The binder covered a surface of loops and helices, rich in acidic side chains, on endoribonuclease L-PSP from Coriobacteriia. All structures and outcomes here were computed, and none was measured.

Target sequence: MKYSINAALAPEALGPYSQGTTAGRLVFAAGQVAVREDDPSRLVDGGITEQTERVIQIVSVLLAEAGCTLADVAQTTVYLADLDDLDAMNEVYGRHFVTPAPARSVVEVARLPLGALVEMDCVACR

Starting binder, a 117-residue nanobody numbered sequentially along its chain: QVQLQESGGGLVQPGGSLRLSCAASGFTFSIVEMRWYRQAPGEEREFVAFIKIRKGIINYADSVKGRFTISRDNGKNTLYLQMNSLKPEDTAVYFCVARLRKRPDSWGQGTQVTVSS

The two are predicted to dock like this:
Amino acid sequence: MKYSINAALAPEALGPYSQGTTAGRLVFAAGQVAVREDDPSRLVDGGITEQTERVIQIVSVLLAEAGCTLADVAQTTVYLADLDDLDAMNEVYGRHFVTPAPARSVVEVARLPLGALVEMDCVACR
Amino acid sequence: QVQLQESGGGLVQPGGSLRLSCAASGFTFSIVEMRWYRQAPGEEREFVAFIKIRKGIINYADSVKGRFTISRDNGKNTLYLQMNSLKPEDTAVYFCVARLRKRPDSWGQGTQVTVSS
């Protein structure tokens, strides 16, 4: 059975999607950009370092609603507006996703919502 | 390995304009992003704007959006900050910063901007 995740402390899903879903042991977090806690129509100030930190924080909140932590993440996909940000993104990412790290894809995209520098989704296993 | 030299600071009346420059030299091919930060006395430094070198993506802090414009000269490794409609709150030391591939950021020495009657 598929069930939706609805975390009060994560950005509201303002469209035809869920913040995340569960299906058996699998937990899916919708792609997140670095919106402000106090105003989800705006991004946090700063660049790739600040945005990556915020995106991972939001994903943590979503996973916690399903009883998971970042350690339970099996796969991530990272979308970058500029692939020259890879090293700086990795510096933040590596502090949060320790060994054994999730499987990962990183791609450069033409544009992200709100002009974000980074978006990330993930699949965790509980 | 990368040196940054700011210029263009000074004293200006409220409502006035200044244009800051930052000349980059040395190992400049490693620069992936250039930024402006500012710091008022006794305050933490504050993000102002960035420009990505390859993709040209630009972003501003909310406090300066619409008044400041970041740009660069493609041929001269020079970063600019055009500051219009200056307010006393804009008084600070302004720093040019280069984010480098696989190395710590490089910082300029800073240039003072003072907005006062």
């Amino acid at each position: 059975m598929k069930y939706s995740i609805n975390a009060a402390l994560a950005p509201e899903a303002l469209g035809p999607y869920s913040q995340g879903t569960t299906a058996g042991r699998l937990v899916f977090a919708a792609g997140q950009v670095a919106v402000r806690e106090d105003d989800p129509s705006r991004l946090v100030d700063g660049g790739i370092t600040e945005q990556t930190e915020r995106v991972i924080q939001i994903v943590s909140v979503l996973l916690a609603e399903a009883g998971c932590t970042l350690a339970d993440v099996a796969q991530t996909t990272v979308y970058l507006a500029d692939l020259d940000d890879l090293d700086a993104m990795n510096e933040v990412y590596g502090r949060h996703f320790v060994t054994p790290a999730p499987a990962r894809s990183v791609v450069e995209v033409a544009r992200l919502p709100l002009g974000a520098l980074v978006e990330m989704d993930c699949v965790a296993c509980r | 390995q990368v040196q940054l030299q700011e210029s263009g600071g000074g004293l200006v009346q409220p409502g006035g304009s200044l244009r800051l420059s930052c000349a980059a030299s040395g190992f400049t091919f490693s620069i992936v992003e250039m930024r402006w930060y500012r710091q008022a006395p006794g305050e933490e430094r504050e993000f102002v704007a960035f420009i990505k070198i390859r993709k040209g993506i630009i972003n501003y802090a909310d406090s300066v959006k619409g008044r400041f414009t970041i740009s660069r000269d493609n041929g001269k490794n020079t970063l600019y900050l055009q500051m219009n409609s200056l307010k006393p709150e804009d008084t600070a030391v302004y720093f040019c910063v280069a984010r480098l591939r696989k190395r710590p950021d490089s910082w300029g020495q800073g240039t003072q901007v003072t907005v006062s009657s």

Each trial edited the best design so far, called the reference, and was compared with it.

Trial 1 changed R to Y at position 54 and R to K at position 99. In CDR2, R54 had formed salt bridges with target D82, D84 and E108; in CDR3, R99 had rested on target A88. Carrying both edits, the binder was predicted to bind far worse than the reference. It had no reliable pose, plausibly because tyrosine could not supply the charge those carboxylates had paired with.

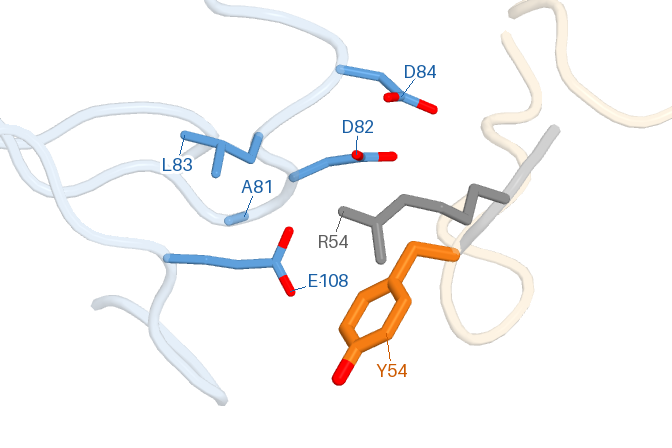
R to Y at position 54, overlaid on the reference pose, with the old side chain gray, the new one orange and target D82, D84 and E108 blue. Here and below, any dashes link polar atoms that lie close in one sampled model; the discussion ignores those that don't recur across predictions.

Trial 2 changed E to L at position 33 and K to R at position 55. E33 in CDR1 had sat near the like-charged target D85; K55 in CDR2 had hydrogen-bonded to the target's A81 backbone, touched D82 and paired with E108. Predicted binding was greatly weakened, and the pose uncertain. Arginine may have fitted the lysine's niche poorly, though either edit could have been responsible.

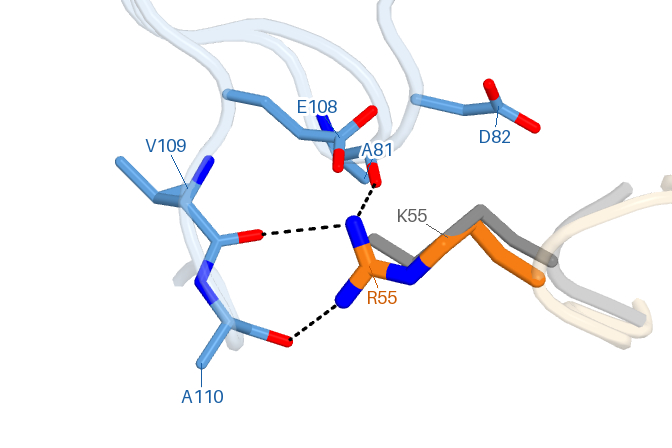
K to R at position 55, near target A81, D82 and E108.

Trial 3 changed R to Q at position 54, N to E at position 59 and R to T at position 99. R54 had engaged the acidic cluster, N59 in CDR2 had grazed target G46, and R99 had touched target A88. With these edits, engagement was expected to be severely impaired. No dependable pose emerged. Removing two positive charges and adding a negative one probably suited this acidic surface badly.

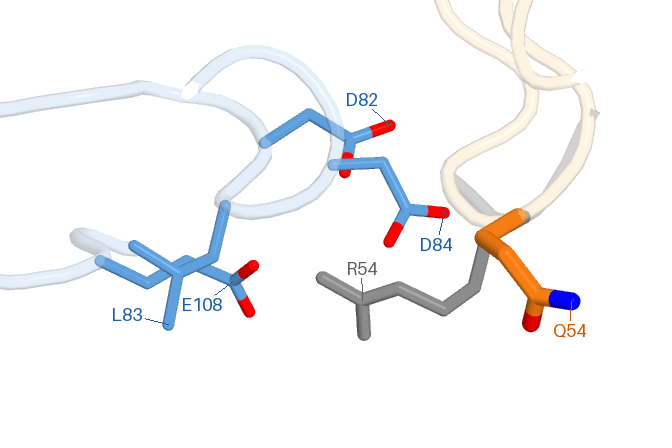
R to Q at position 54, overlaid on the reference pose near target D82, D84 and E108.

Trial 4 changed F to S at position 50, R to Y at position 54 and R to M at position 99. F50 in CDR2 had lain against target G47 and L117, the arginines against the target's acidic cluster and A88. Modelled association was strongly disfavored relative to the reference. The binder could not be placed confidently, perhaps from losing aromatic packing and salt bridges together.

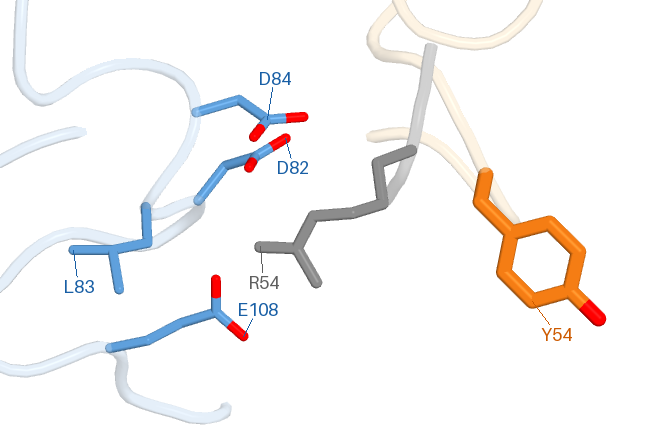
R to Y at position 54, overlaid on the reference pose near target D82, L83, D84 and E108.

Trial 5 changed I to K at position 57, R to L at position 99 and K to G at position 102. I57 in CDR2 had touched target A81, R99 had touched target A88, and K102 in CDR3 had paired with target D87. The variant was predicted to bind far less tightly. Without a trustworthy pose, contacts could not show which edit mattered.

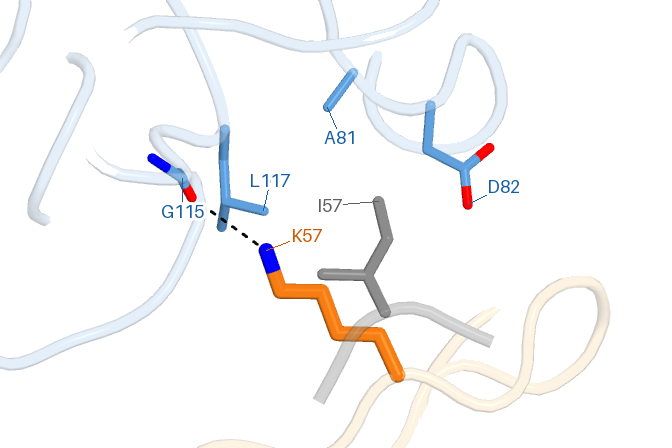
I to K at position 57, near target A81, D82 and L117.

Trial 6 changed F to K at position 50 and I to R at position 57, replacing side chains that had covered target G47, L117 and A81. The computed verdict was strongly detrimental. The pose was unresolved. Positive charge was probably misplaced on this nonpolar patch, despite the acids nearby.

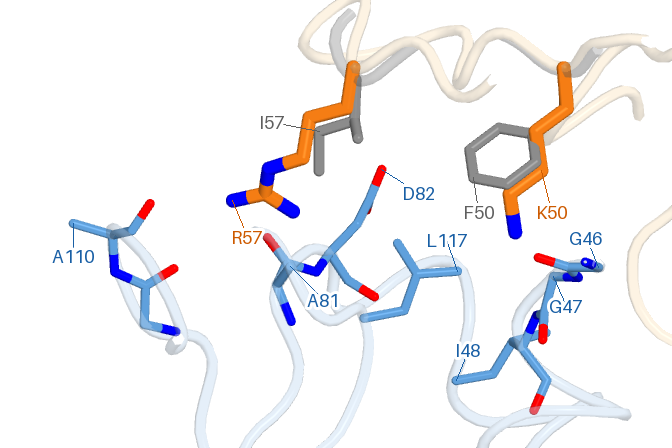
I to R at position 57 and F to K at position 50, overlaid on the reference pose near target G47, A81 and L117.

Trial 7 changed I to V at position 57 and K to R at position 102, where the old residues had met target A81 and D87, respectively. Carrying these edits, the binder was predicted to bind far worse. No reliable pose was found, and the contacts did not explain so large a loss from such conservative edits.

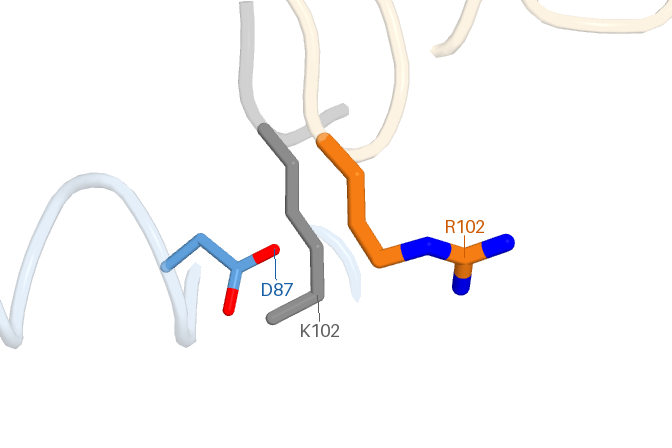
K to R at position 102, near target D87.

Trial 8 changed E to N at position 33, beside target D85, and N to D at position 59, which had brushed target G46. The prediction was for much weaker binding. Placement was uncertain. Any relief of repulsion at position 33 may have been outweighed by a new carboxylate near the target loop bearing D45.

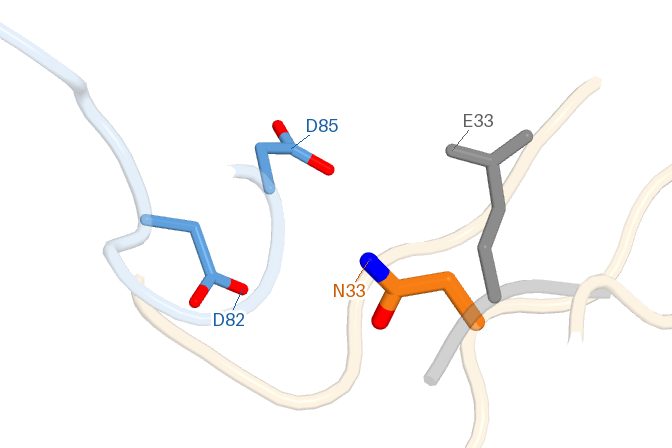
E to N at position 33, overlaid on the reference pose near target D82 and D85.

Trial 9 changed E to L at position 33 and N to L at position 59, again beside target D85 and G46. Engagement was expected to be badly impaired. There was no credible pose. Since no charge was added, one or both original polar residues may have mattered more than their contacts suggested.

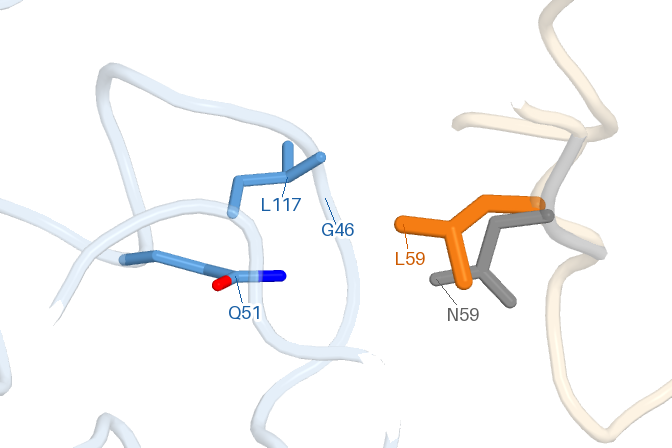
N to L at position 59, near target G46, Q51 and L117.

Trial 10, still working from the starting design, changed S to N at position 30 and V to I at position 32, both in CDR1. S30 had made no lasting contact, while V32 had leaned on target D84. Modelled association was favored over the reference, and both edits were carried forward. N30 remained free, I32 still met target D84, and R99 lost its contact with target A88. These contacts did not explain the gain.

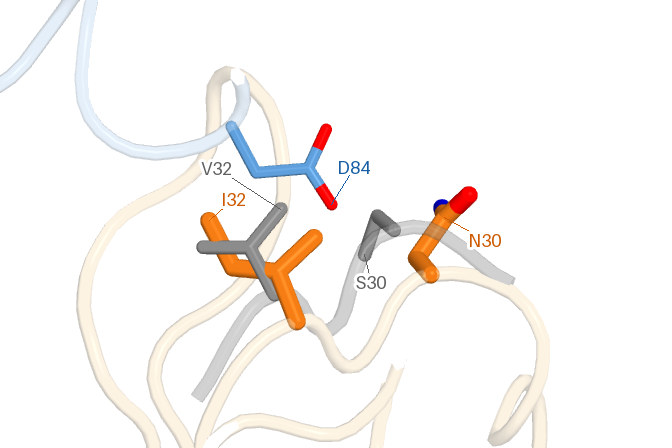
V to I at position 32 and S to N at position 30, with target D84.

Trial 11 changed I to V at position 32, I to M at position 57 and K to G at position 102. The old residues had touched target D84, touched target A81 and paired with target D87, respectively. The variant was predicted to bind less tightly and was set aside. V32 kept its contact, M57 reached target L117 as well as A81, and R99 regained target A88, but G102 only skimmed target D87. The lost salt bridge may have mattered in this background, though no edit was isolated.

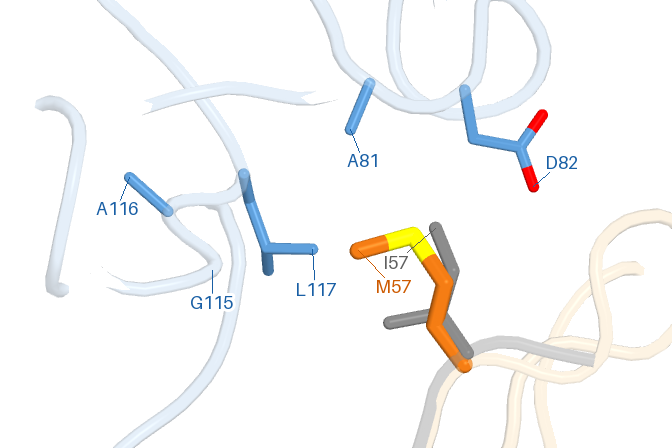
I to M at position 57, near target A81 and L117.

Trial 12 changed K to H at position 52, I to M at position 57 and D to S at position 105. K52 in CDR2 had touched target D82 and paired with target D85, I57 had met target A81, and D105 in CDR3 had lacked a steady partner. The computed verdict was beneficial, and all three edits entered the reference.

H52 nestled against target D82 and L117 and hydrogen-bonded to target D85, while M57 lay on target L117. Binder R35 gained a salt bridge to target E50, and F50 traded target L117 for G46. R54 gained packing against target D82 but lost its bridge to D84, and K55 lost its bond to the target's A81 backbone. Histidine's ring, able to both pack and hydrogen-bond, may have suited this boundary between acidic and nonpolar surface; shedding a negative charge could also have helped.

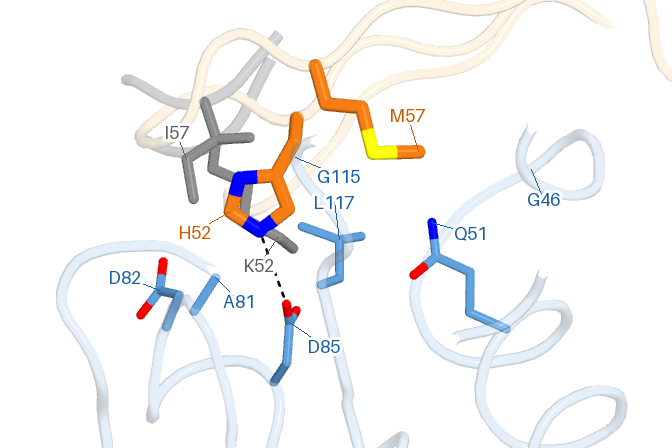
K to H at position 52 and I to M at position 57, near target D82, D85 and L117.

Trial 13 changed I to L at position 32, F to H at position 50 and R to Y at position 54. I32 had touched target D84, F50 had covered target G46 and G47, and R54 had bridged target D82 and E108. Carrying these edits, the binder was predicted to bind far worse. As with every replacement of R54, the pose became unreliable, suggesting that its charge was important.

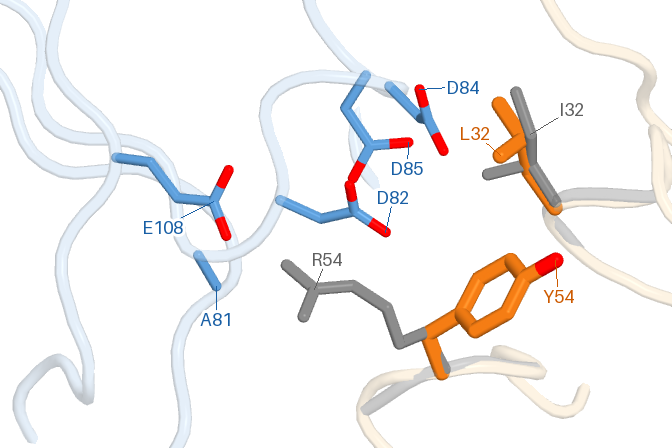
R to Y at position 54 and I to L at position 32, overlaid on the reference pose near target D82, D84 and E108.

Trial 14 changed F to S at position 29, I to V at position 32 and I to V at position 53. Only I32 had steadily touched the target, at D84. Predicted binding was essentially unchanged, and the reference stayed. V32 preserved that contact and the other two remained off the interface, which probably explained the tolerance.

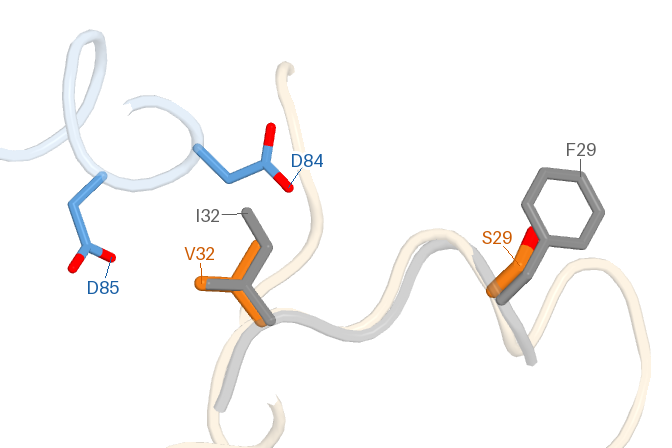
I to V at position 32 and F to S at position 29, with target D84 and D85.

Trial 15 changed E to R at position 33 and H to D at position 52. E33 had neighbored target D85, while H52 had hydrogen-bonded to it and touched target D82 and L117. Engagement was expected to be severely impaired. No convincing pose remained. An aspartate between two target aspartates was probably repelled, although losing E33 could also have contributed.

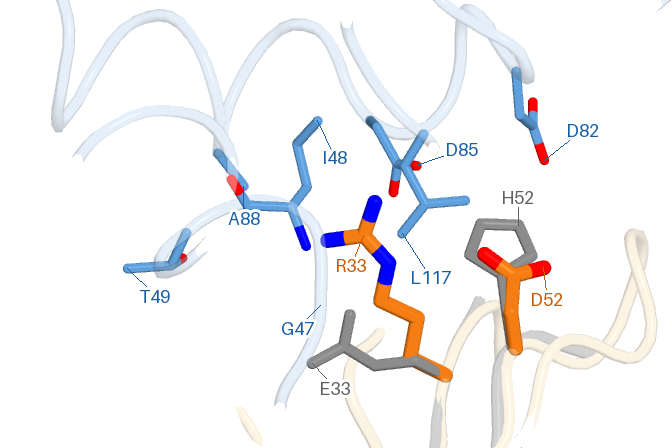
E to R at position 33 and H to D at position 52, overlaid on the reference pose near target D82, D85 and L117.

Trial 16 changed F to H at position 50 and N to S at position 59. F50 had covered target G46 and G47; N59 by now lay against target D45 and G46, hydrogen-bonding to the latter's backbone. Modelled association was strongly disfavored. Both new residues kept those contacts, though K102 lost its salt bridge to target D87. The contacts did not account for the size of the drop; phenylalanine may have suited the flat glycine stretch better than a smaller, polar ring.

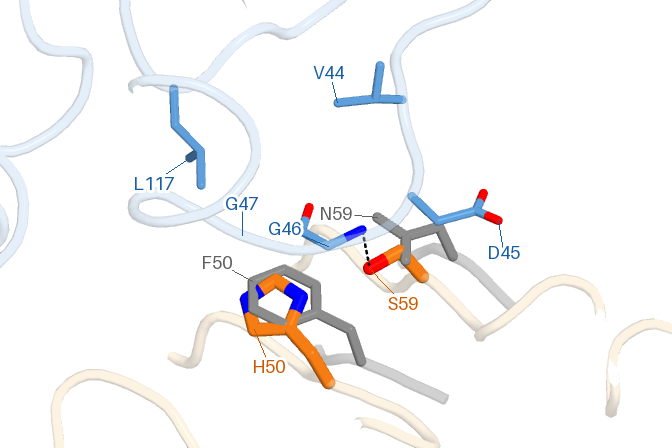
N to S at position 59 and F to H at position 50, near target D45, G46 and G47.

Trial 17 changed I to V at position 32, K to G at position 102 and R to S at position 103. I32 had touched target D84, K102 had paired with target D87, and R103 had made no persistent contact. The variant was predicted to bind more tightly and became the reference. V32 kept its contact, S103 stayed free, and the G102 backbone hydrogen-bonded to target D87. Two of these edits had also appeared in trial 11, so the different background or S103 may have let CDR3 settle closer.

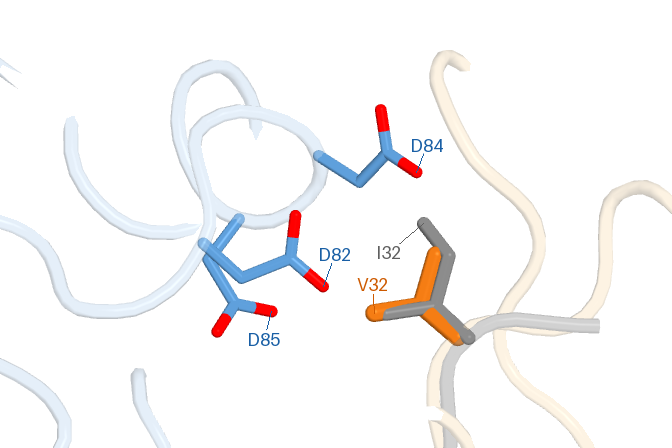
I to V at position 32, near target D82, D84 and D85.

The trial 17 design was the best overall, with a confident modelled interface and far better predicted binding than the start. It carried N30, H52, M57, G102, S103 and S105, with position 32 back at valine.

Final sequence: QVQLQESGGGLVQPGGSLRLSCAASGFTFNIVEMRWYRQAPGEEREFVAFIHIRKGMINYADSVKGRFTISRDNGKNTLYLQMNSLKPEDTAVYFCVARLRGSPSSWGQGTQVTVSS

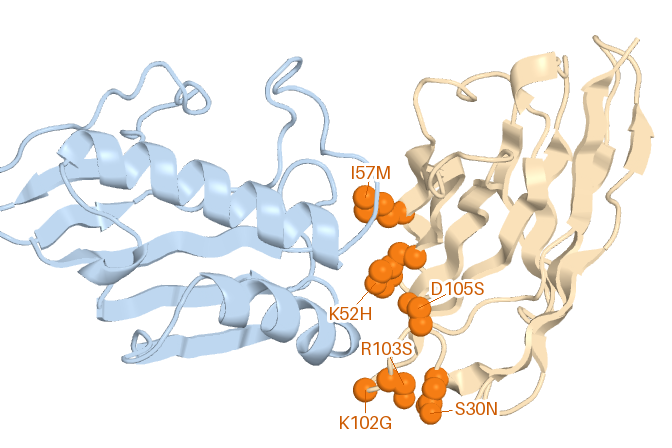
The whole final complex, with the target pale blue, the binder pale orange and side chains that differ from the start as orange spheres.

The predictions favored positive side chains placed at particular target acids: binder R54 at D82 and E108, R101 at D84, R99 at D85 and R35 at E50. Binder D62 supplied the opposite charge to target R36 and R42. More positive charge was not always better, since the best design met target D85 with H52 as well as R99, and target D87 with a glycine backbone.

Elsewhere they favored binder F47, F50 and a hydrogen-bonding N59 along the target's D45 to G47 loop, K55 and M57 around target L117, and valine or isoleucine at position 32 against target D84. They argued against charged or polar residues at positions 50 and 57, acids at 52 and 59, and replacing E33, R54 or R99. Because edits always came in groups, these preferences remained inferences from combinations.